Scientist: A phenylalanine near the start of the target's chain sits among alanines, with tryptophans and tyrosines from a later helix nearby. That aromatic site belongs to SdpR, a bacterial transcriptional repressor, and our partner for it is a 93-residue minibinder.

The target is: MARSPTTADAFAAIAEPRRREILGILAGGIGEAAERDVTWIVEELGWPQPQVSKHLGVLRKVGLVSVVRKGRRRMYSLNGEELRPVYEWVKAYERYWDHQLKRIKDRAEQMERESSLKERSSHSGRT

The starting binder is: SSIIEKLTELFDALDAVARILGFDDPSELFQAFARVRPGRVSPDESAAAGLFARAVERGASPPELFQLMFRYIAQDDESIDAFIRFARALRRQ

Predicted complex (target, then binder):
Amino acid sequence: MARSPTTADAFAAIAEPRRREILGILAGGIGEAAERDVTWIVEELGWPQPQVSKHLGVLRKVGLVSVVRKGRRRMYSLNGEELRPVYEWVKAYERYWDHQLKRIKDRAEQMERESSLKERSSHSGRT
Amino acid sequence: SSIIEKLTELFDALDAVARILGFDDPSELFQAFARVRPGRVSPDESAAAGLFARAVERGASPPELFQLMFRYIAQDDESIDAFIRFARALRRQ
């Protein structure tokens, strides 16, 4: 019985870069260090605890992390295999994505530079 | 570890795109797409707005909206410019 997040749920969750950072530091743990409480995560990232707790809540709701109570502490761990559907989906389109993202970025940067140059020309030419 | 690392690399490019379009991150960009209202944008933005509004109405997910973006901009250079203006207009709403 699969308890996996949908590809859409996992995609939406990791579209937030701070959640990707949390997953990254949890993925760095091996063995006993695979579980971390909120305090450790806060100290590692240097973020306000309410922000970390909010993101952990989202990650738990979609199934990308698990939580287990150990005494008074909540211990979080990564469900790395739950990211595989997102990875497989992204991998299937990887070259296409890289190309199109570069097109958007380059064109948007060009448009920004053109606007700045026009603004400077208009400013210097005012009466 | 490997999956997270590869996903981070791919999403870094999307992060950069979101920022140049005026959004803090891709999550904010997709939320803006979900709120699109075609009658609230200028005429030169309305074709993209209509397309995205219809997709959202049909229940398109974030990855489907992401793919729609790529298909729209692949049509021609006018479409990429229109998309960029549309996305930036969404940021201002």

Colleague: All structures and binding effects here are computed estimates, with no experimental test behind them. Each mutant is compared with the baseline, the best design so far.

Scientist: What about Phe11→Tyr + Asp15→Gln + Phe66→Met? The binder's Phe11 rests against the target's own Phe11, Ile14, Ala15 and Arg20. Binder Asp15 pairs with that arginine, and Phe66 meets target Phe11, Trp89 and Trp97.

Colleague: This mutant is predicted to bind more weakly. Tyrosine adds a hydrogen bond to the backbone of target Phe11, but glutamine loses the salt bridge and methionine misses Trp89. Any of these mutations could be responsible.

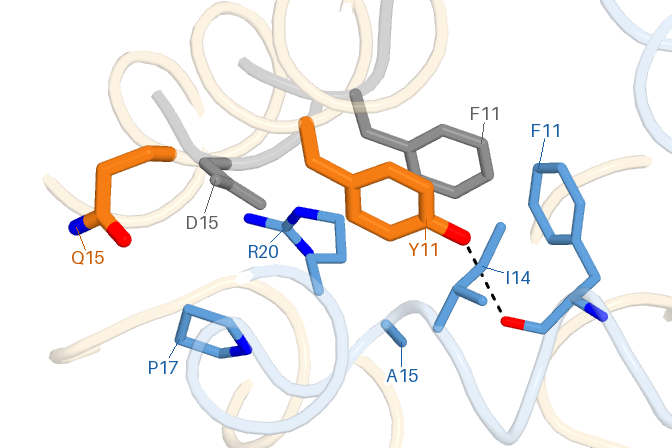
Phe11→Tyr and Asp15→Gln near target Phe11, Ile14, Ala15 and Arg20, with old side chains gray, new ones orange and target residues blue. Dashes in these pictures mark polar contacts in a single prediction; the discussion ignores those that don't recur across predictions.

Scientist: And Leu14→Phe + Asp25→Lys + Pro26→Arg? Leu14 touches target Leu101, the loop residue Asp25 lies by target Pro17 and Glu16, and Pro26 meets target Ala15.

Colleague: The calculation disfavors it. Neither Phe14 nor Lys25 holds a steady contact. Arg26 hydrogen-bonds to the Ala15 backbone but approaches target Arg20, so removing one like-charge pairing may simply introduce another.

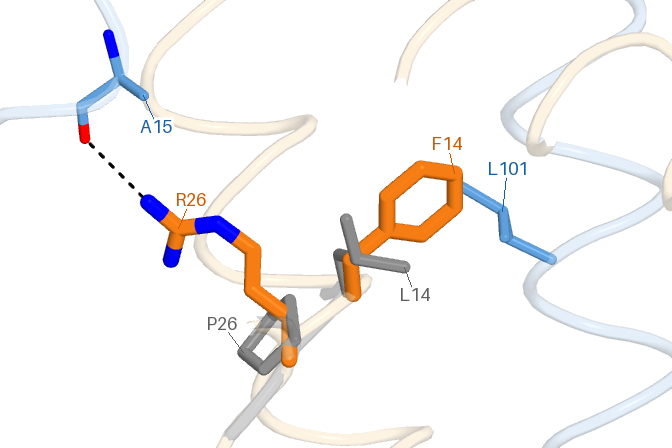
Pro26→Arg and Leu14→Phe by target Ala15 and Leu101, with the old binder laid onto the new pose.

Scientist: In the binder's fifth helix, Ile84 contacts target Arg107, Ala108 and Met111. What does Ile84→Val do?

Colleague: Predicted binding is about the same. The shorter valine loses Arg107 but keeps Ala108 and Met111, which apparently suffices.

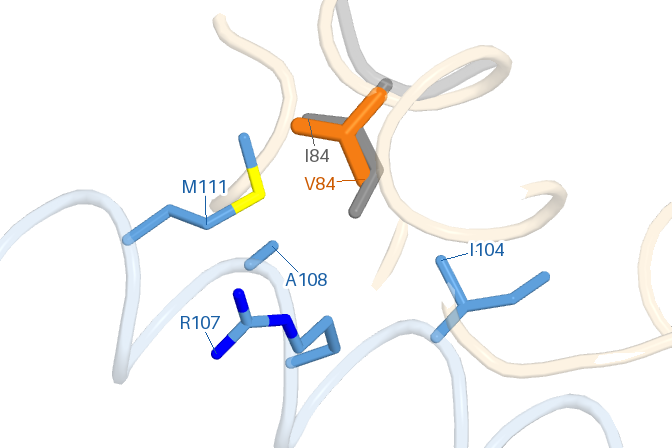
Ile84→Val beside target Arg107, Ala108 and Met111.

Scientist: How does Gln67→Val fare, where the fourth helix leans on target Trp89?

Colleague: The calculation has no real preference. Valine also reaches the tryptophan, suggesting that this contact needs no amide.

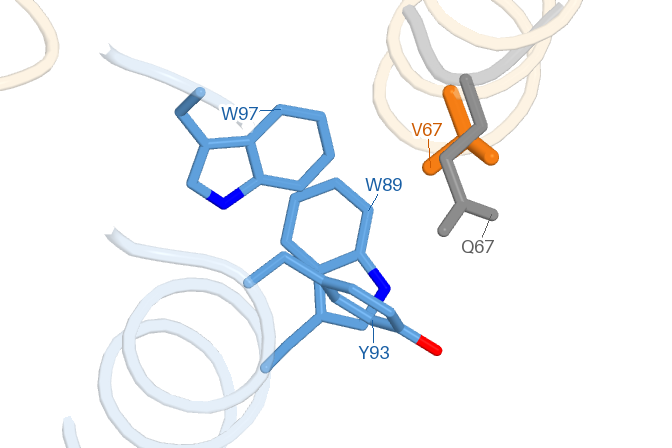
Gln67→Val near target Trp89, Tyr93 and Trp97.

Scientist: Ala13, in the first helix, touches target Leu101. What about Ala13→Gln?

Colleague: It is expected to be an equally good binder. Glutamine exchanges the leucine contact for a hydrogen bond to target Asp98, perhaps an even trade.

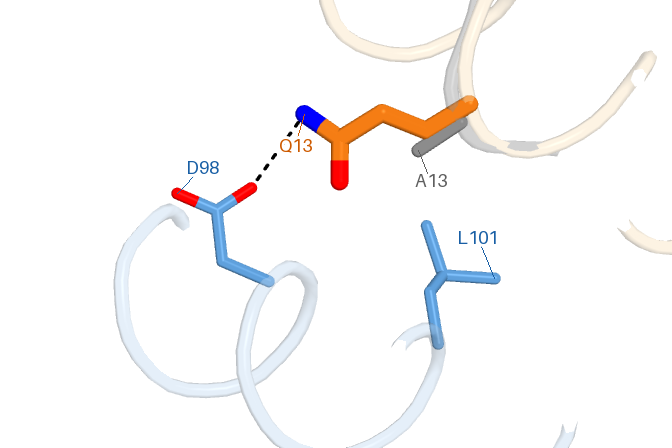
Ala13→Gln by target Asp98 and Leu101.

Scientist: And Ile80→Trp? The isoleucine lies against target Arg103 and Arg107.

Colleague: That mutant is predicted to bind far more weakly. Tryptophan leaves Arg103 and meets Arg107, Ala108 and Met111, the patch binder Ile84 occupies. Distant first-helix contacts also disappear, so the bulky ring may disturb how the whole binder sits.

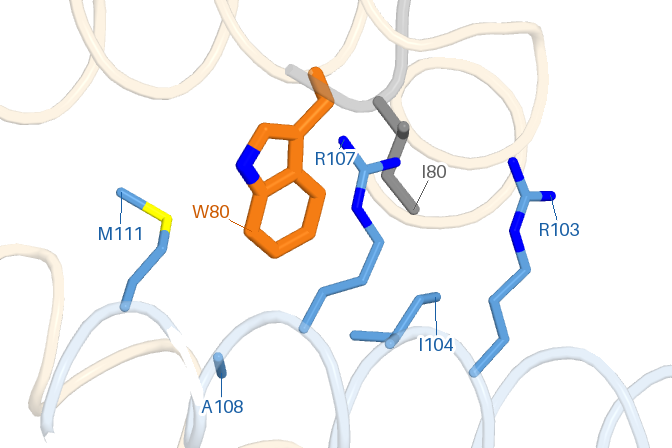
Ile80→Trp among target Arg103, Arg107, Ala108 and Met111.

Scientist: Consider Asp15→Leu + Ile20→Val + Arg88→His. Asp15 pairs with target Arg20, and Ile20 touches target Ala108 and Glu109. Arg88 bonds to the Ala108 backbone and pairs with target Glu112.

Colleague: We expect a weaker binder. Valine keeps its partners, but leucine finds none and histidine only grazes Glu112. The lost salt bridges are plausible causes, though their effects cannot be separated here.

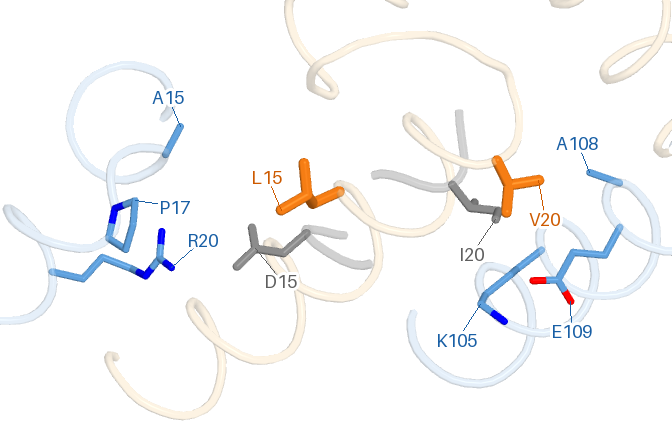
Ile20→Val and Asp15→Leu near target Arg20, Ala108 and Glu109.

Scientist: What if Arg88→Phe alone replaces that arginine facing target Ala108 and Glu112?

Colleague: Binding is predicted to stay level. The ring lies against target Met111 and Glu112, and may compensate for the polar bonds. This particular salt bridge seems replaceable.

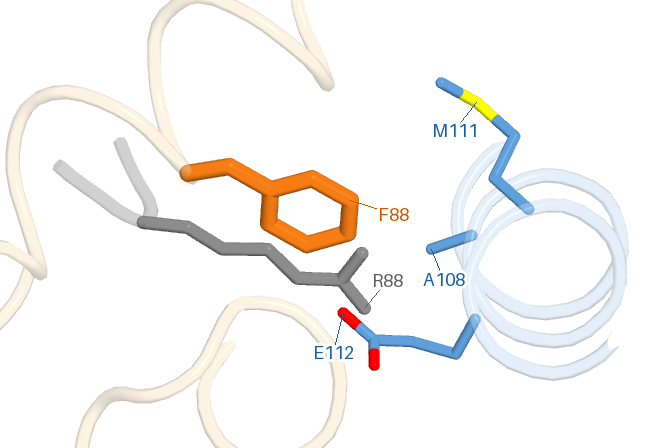
Arg88→Phe beside target Ala108, Met111 and Glu112.

Scientist: How about Pro26→Phe + Phe70→Glu + Asp81→Gln? Pro26 meets target Ala15, Phe70 nestles among target Tyr96, Trp97, Gln100 and Leu101, and Asp81 pairs with target Arg107.

Colleague: It is neither favored nor disfavored by the calculation. Glu70 touches only target Tyr93, while Phe26 reaches target Phe11 and Gln81 meets target Arg107 and Met111. Binder Asp12 and Asp77 gain salt bridges to target Arg20 and Arg107, respectively, so gains may mask losses.

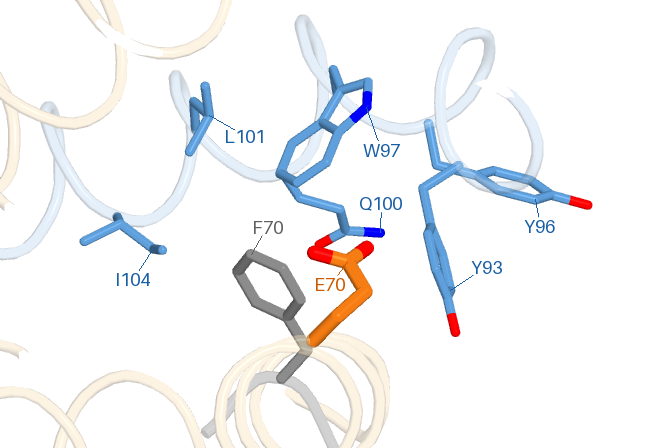
Phe70→Glu near target Tyr93, Tyr96, Trp97, Gln100 and Leu101.

Scientist: What does Phe11→Tyr do by itself, against target Phe11, Ile14, Ala15 and Arg20?

Colleague: Weaker binding is predicted. The ring keeps its neighbors and again hydrogen-bonds to the target backbone. Burying a hydroxyl in this largely nonpolar spot may cost more than that bond repays.

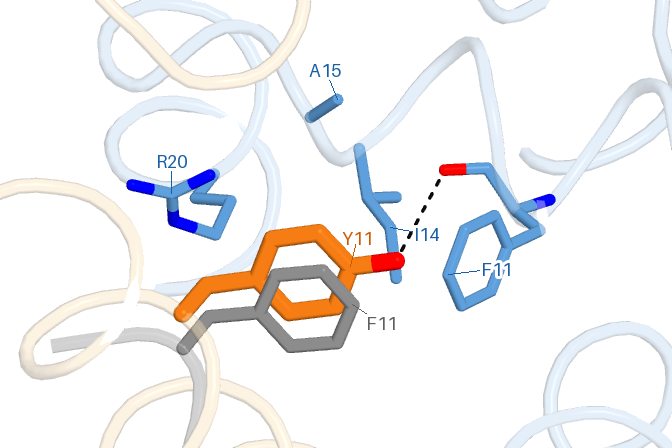
Phe11→Tyr among target Phe11, Ile14, Ala15 and Arg20.

Scientist: And Phe30→Trp + Phe70→Glu + Arg71→Lys? Phe30, in the second helix, covers target Phe11 and Ala15. Phe70 sits by target Tyr96, Trp97, Gln100 and Leu101, and Arg71 just brushes Tyr96.

Colleague: This combination is disfavored by the calculation. Trp30 loses Ala15, Glu70 retains only Trp97 and Gln100, and Lys71 makes no lasting contact. Poorer nonpolar coverage could explain it, but Glu70 also appears in a neutral mutant, so I cannot blame it alone.

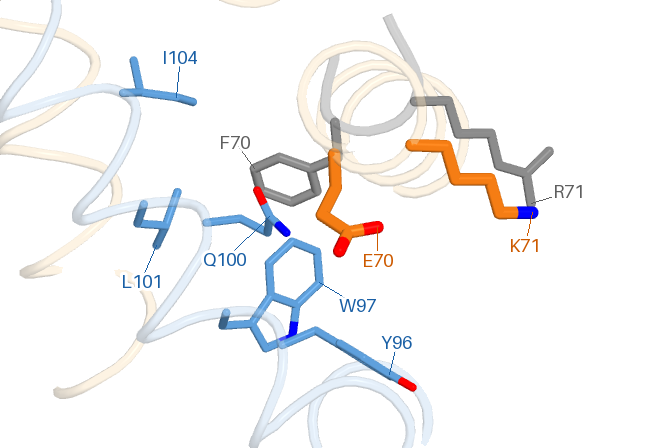
Phe70→Glu and Arg71→Lys near target Tyr96, Trp97 and Gln100.

Scientist: Take Ser27→Asp + Pro63→Glu + Gln67→Pro. Ser27 touches target Ala15 and Glu16, Pro63 fits against target Ala8, Phe11 and Trp89, and Gln67 shares that tryptophan.

Colleague: The mutant is expected to be a weaker binder. Asp27 hardly reaches Ala15, Glu63 abandons Ala8 and Phe11 for target Thr7 and Trp89, and Pro67 meets Trp89 and target Tyr93. Charges beside a nonpolar patch could hurt, as could a proline within the helix.

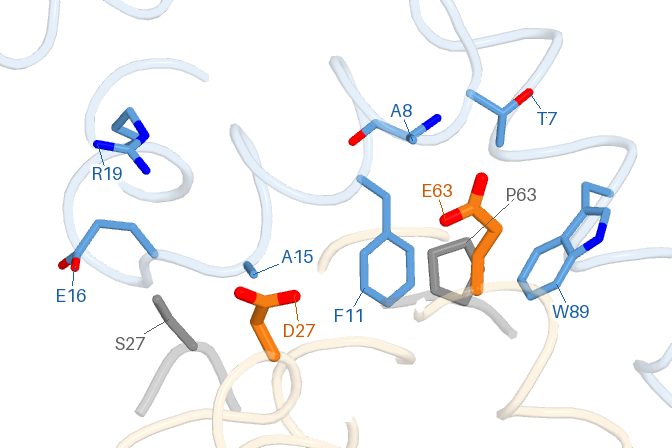
Pro63→Glu and Ser27→Asp near target Thr7, Phe11, Ala15, Glu16 and Trp89.

Scientist: What about Phe66→Met alone, at the ring touching target Phe11, Trp89 and Trp97?

Colleague: It is predicted to bind more tightly and becomes the baseline. Methionine keeps the same partners, and its flexible chain may fit between their rings more comfortably. Binder Leu7 and Leu10 gain contacts with target Ile14 and Tyr87, respectively, although the Asp77 bridge to target Arg103 lapses. Its companions in the earlier mutant probably hid this benefit.

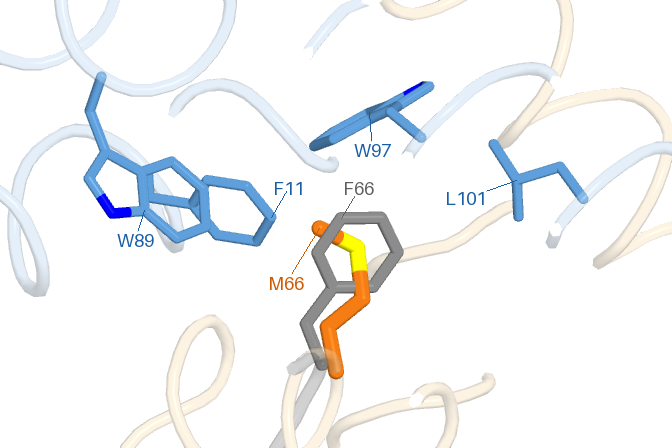
Phe66→Met among target Phe11, Trp89 and Trp97.

Scientist: With Met66 in place, what does Phe30→Asp do to the ring covering target Phe11 and Ala15?

Colleague: A much weaker binder is expected. Aspartate scarcely reaches either residue. It probably leaves their nonpolar surface uncovered while placing a charge where nothing compensates for it.

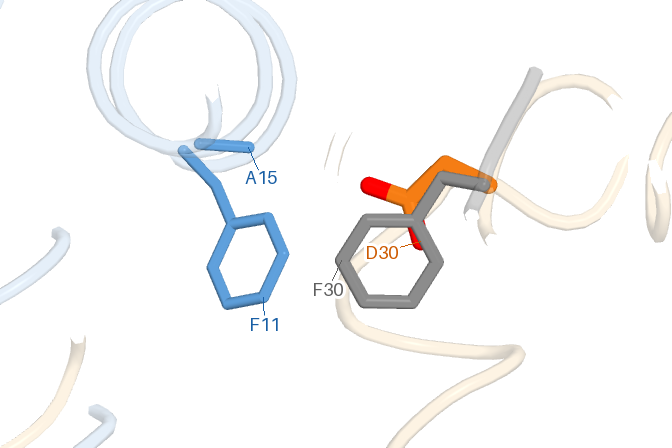
Phe30→Asp beside target Phe11 and Ala15.

Scientist: Glu9, in the first helix, has no stable partner on the target. And Glu9→Arg?

Colleague: The prediction is essentially unchanged. Arginine finds no partner either, so charge here seems to matter little.

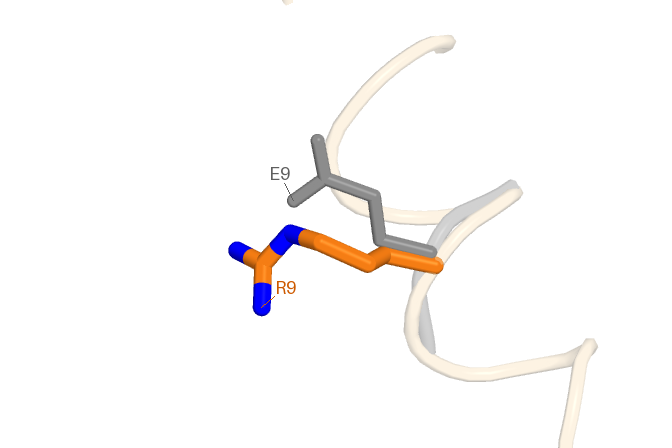
Glu9→Arg, with no target residue close enough to draw.

Scientist: Returning to the alanine beside target Leu101, how does Ala13→Val fare?

Colleague: The calculation disfavors valine. It still touches Leu101, but binder Ala16 loses target Lys105 and other contacts slip. Glutamine is tolerated on the earlier baseline, so the trouble may be branching near the backbone, which suits helices poorly.

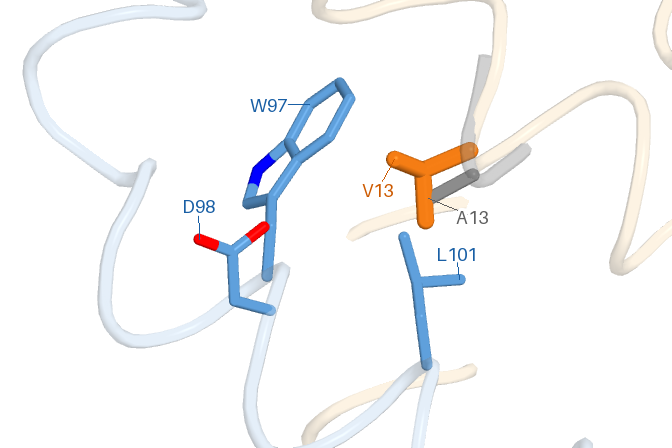
Ala13→Val near target Trp97, Asp98 and Leu101.

Scientist: And Ala13→Arg, at that same Leu101 contact?

Colleague: It is predicted to bind about as tightly as the baseline. Arginine trades the leucine for salt bridges with target Glu94 and Asp98. Like glutamine, it reaches polar partners without net gain, possibly because water competes for them.

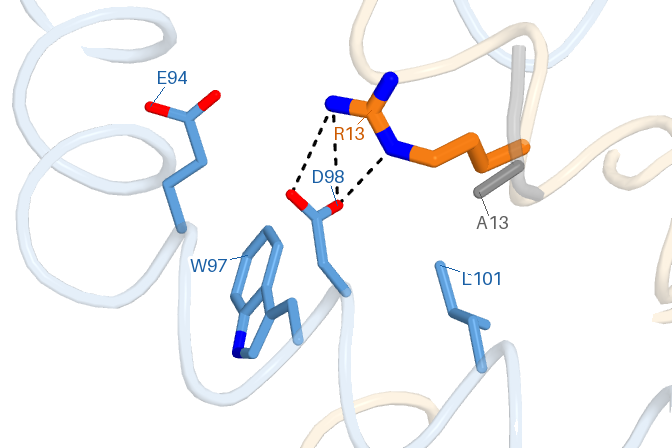
Ala13→Arg near target Glu94, Asp98 and Leu101.

Scientist: What about Leu7→Ile + Leu10→Phe + Ile73→Thr? Leu7 touches target Ile14, Leu83, Val86 and Tyr87. Leu10 meets target Tyr87, Val90, Glu94 and Trp97, and Ile73 lies along target Gln100, Arg103 and Ile104.

Colleague: This mutant is favored by the calculation and becomes the baseline. Phe10 reaches target Phe11, Trp89, Val90, Trp97 and Leu101. Ile7 keeps its partners except Ile14, while Thr73 hydrogen-bonds to Gln100 and still touches Ile104. Binder Lys6 and Asp77 gain salt bridges to target Glu94 and Arg103, respectively. Filling the aromatic cluster is an attractive explanation, but no mutation here is assessed alone.

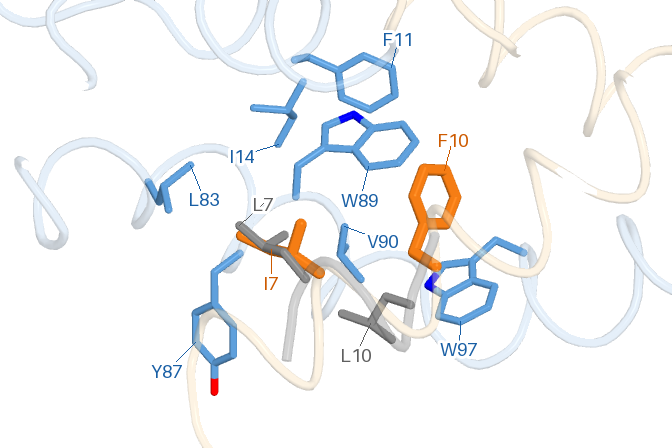
Leu10→Phe and Leu7→Ile among target Phe11, Leu83, Tyr87, Trp89, Val90 and Trp97.

Scientist: Which design is best overall?

Colleague: That one, carrying Leu7→Ile + Leu10→Phe + Phe66→Met + Ile73→Thr. It is predicted to bind far more tightly than the starting design, and its modeled interface is confident.

Its sequence is: SSIIEKITEFFDALDAVARILGFDDPSELFQAFARVRPGRVSPDESAAAGLFARAVERGASPPELMQLMFRYTAQDDESIDAFIRFARALRRQ

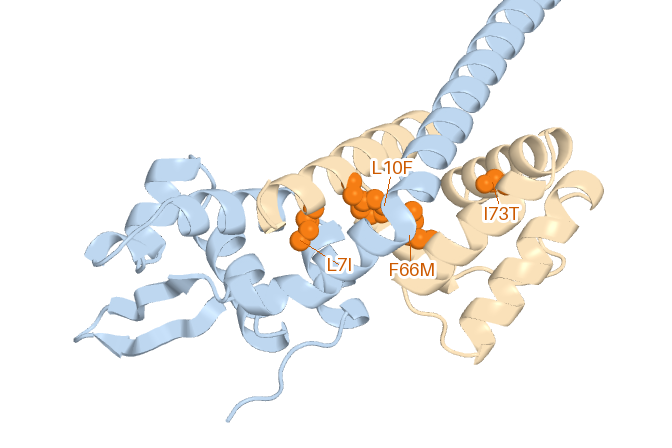
The final complex, with the target pale blue, the binder pale orange and side chains differing from the start shown as orange spheres.

Scientist: So what does this target want from a binder?

Colleague: The predictions favor well-fitted nonpolar side chains around target Phe11, Ala15, Trp89 and Trp97. That means phenylalanine at binder positions 11 and 30 and a flexible methionine at 66. The best design also uses Phe10, Ile7 and Thr73, supported only as a set, and retains Pro63 and Phe70 against the target's aromatic residues.

Along target Arg103 to Met111, modest aliphatic side chains are preferred: isoleucine at binder position 80, and isoleucine or valine at 84. Binder Asp15, Asp77 and Asp81 complement target arginines, though their individual value is unresolved. Positions 9, 67 and 88 have some latitude, and 13 accepts alanine or a long polar chain.

The calculations argue against aspartate at binder position 30, tryptophan at 80, tyrosine at 11 and valine at 13. Here they favor a close nonpolar fit more than an added hydrogen bond or salt bridge.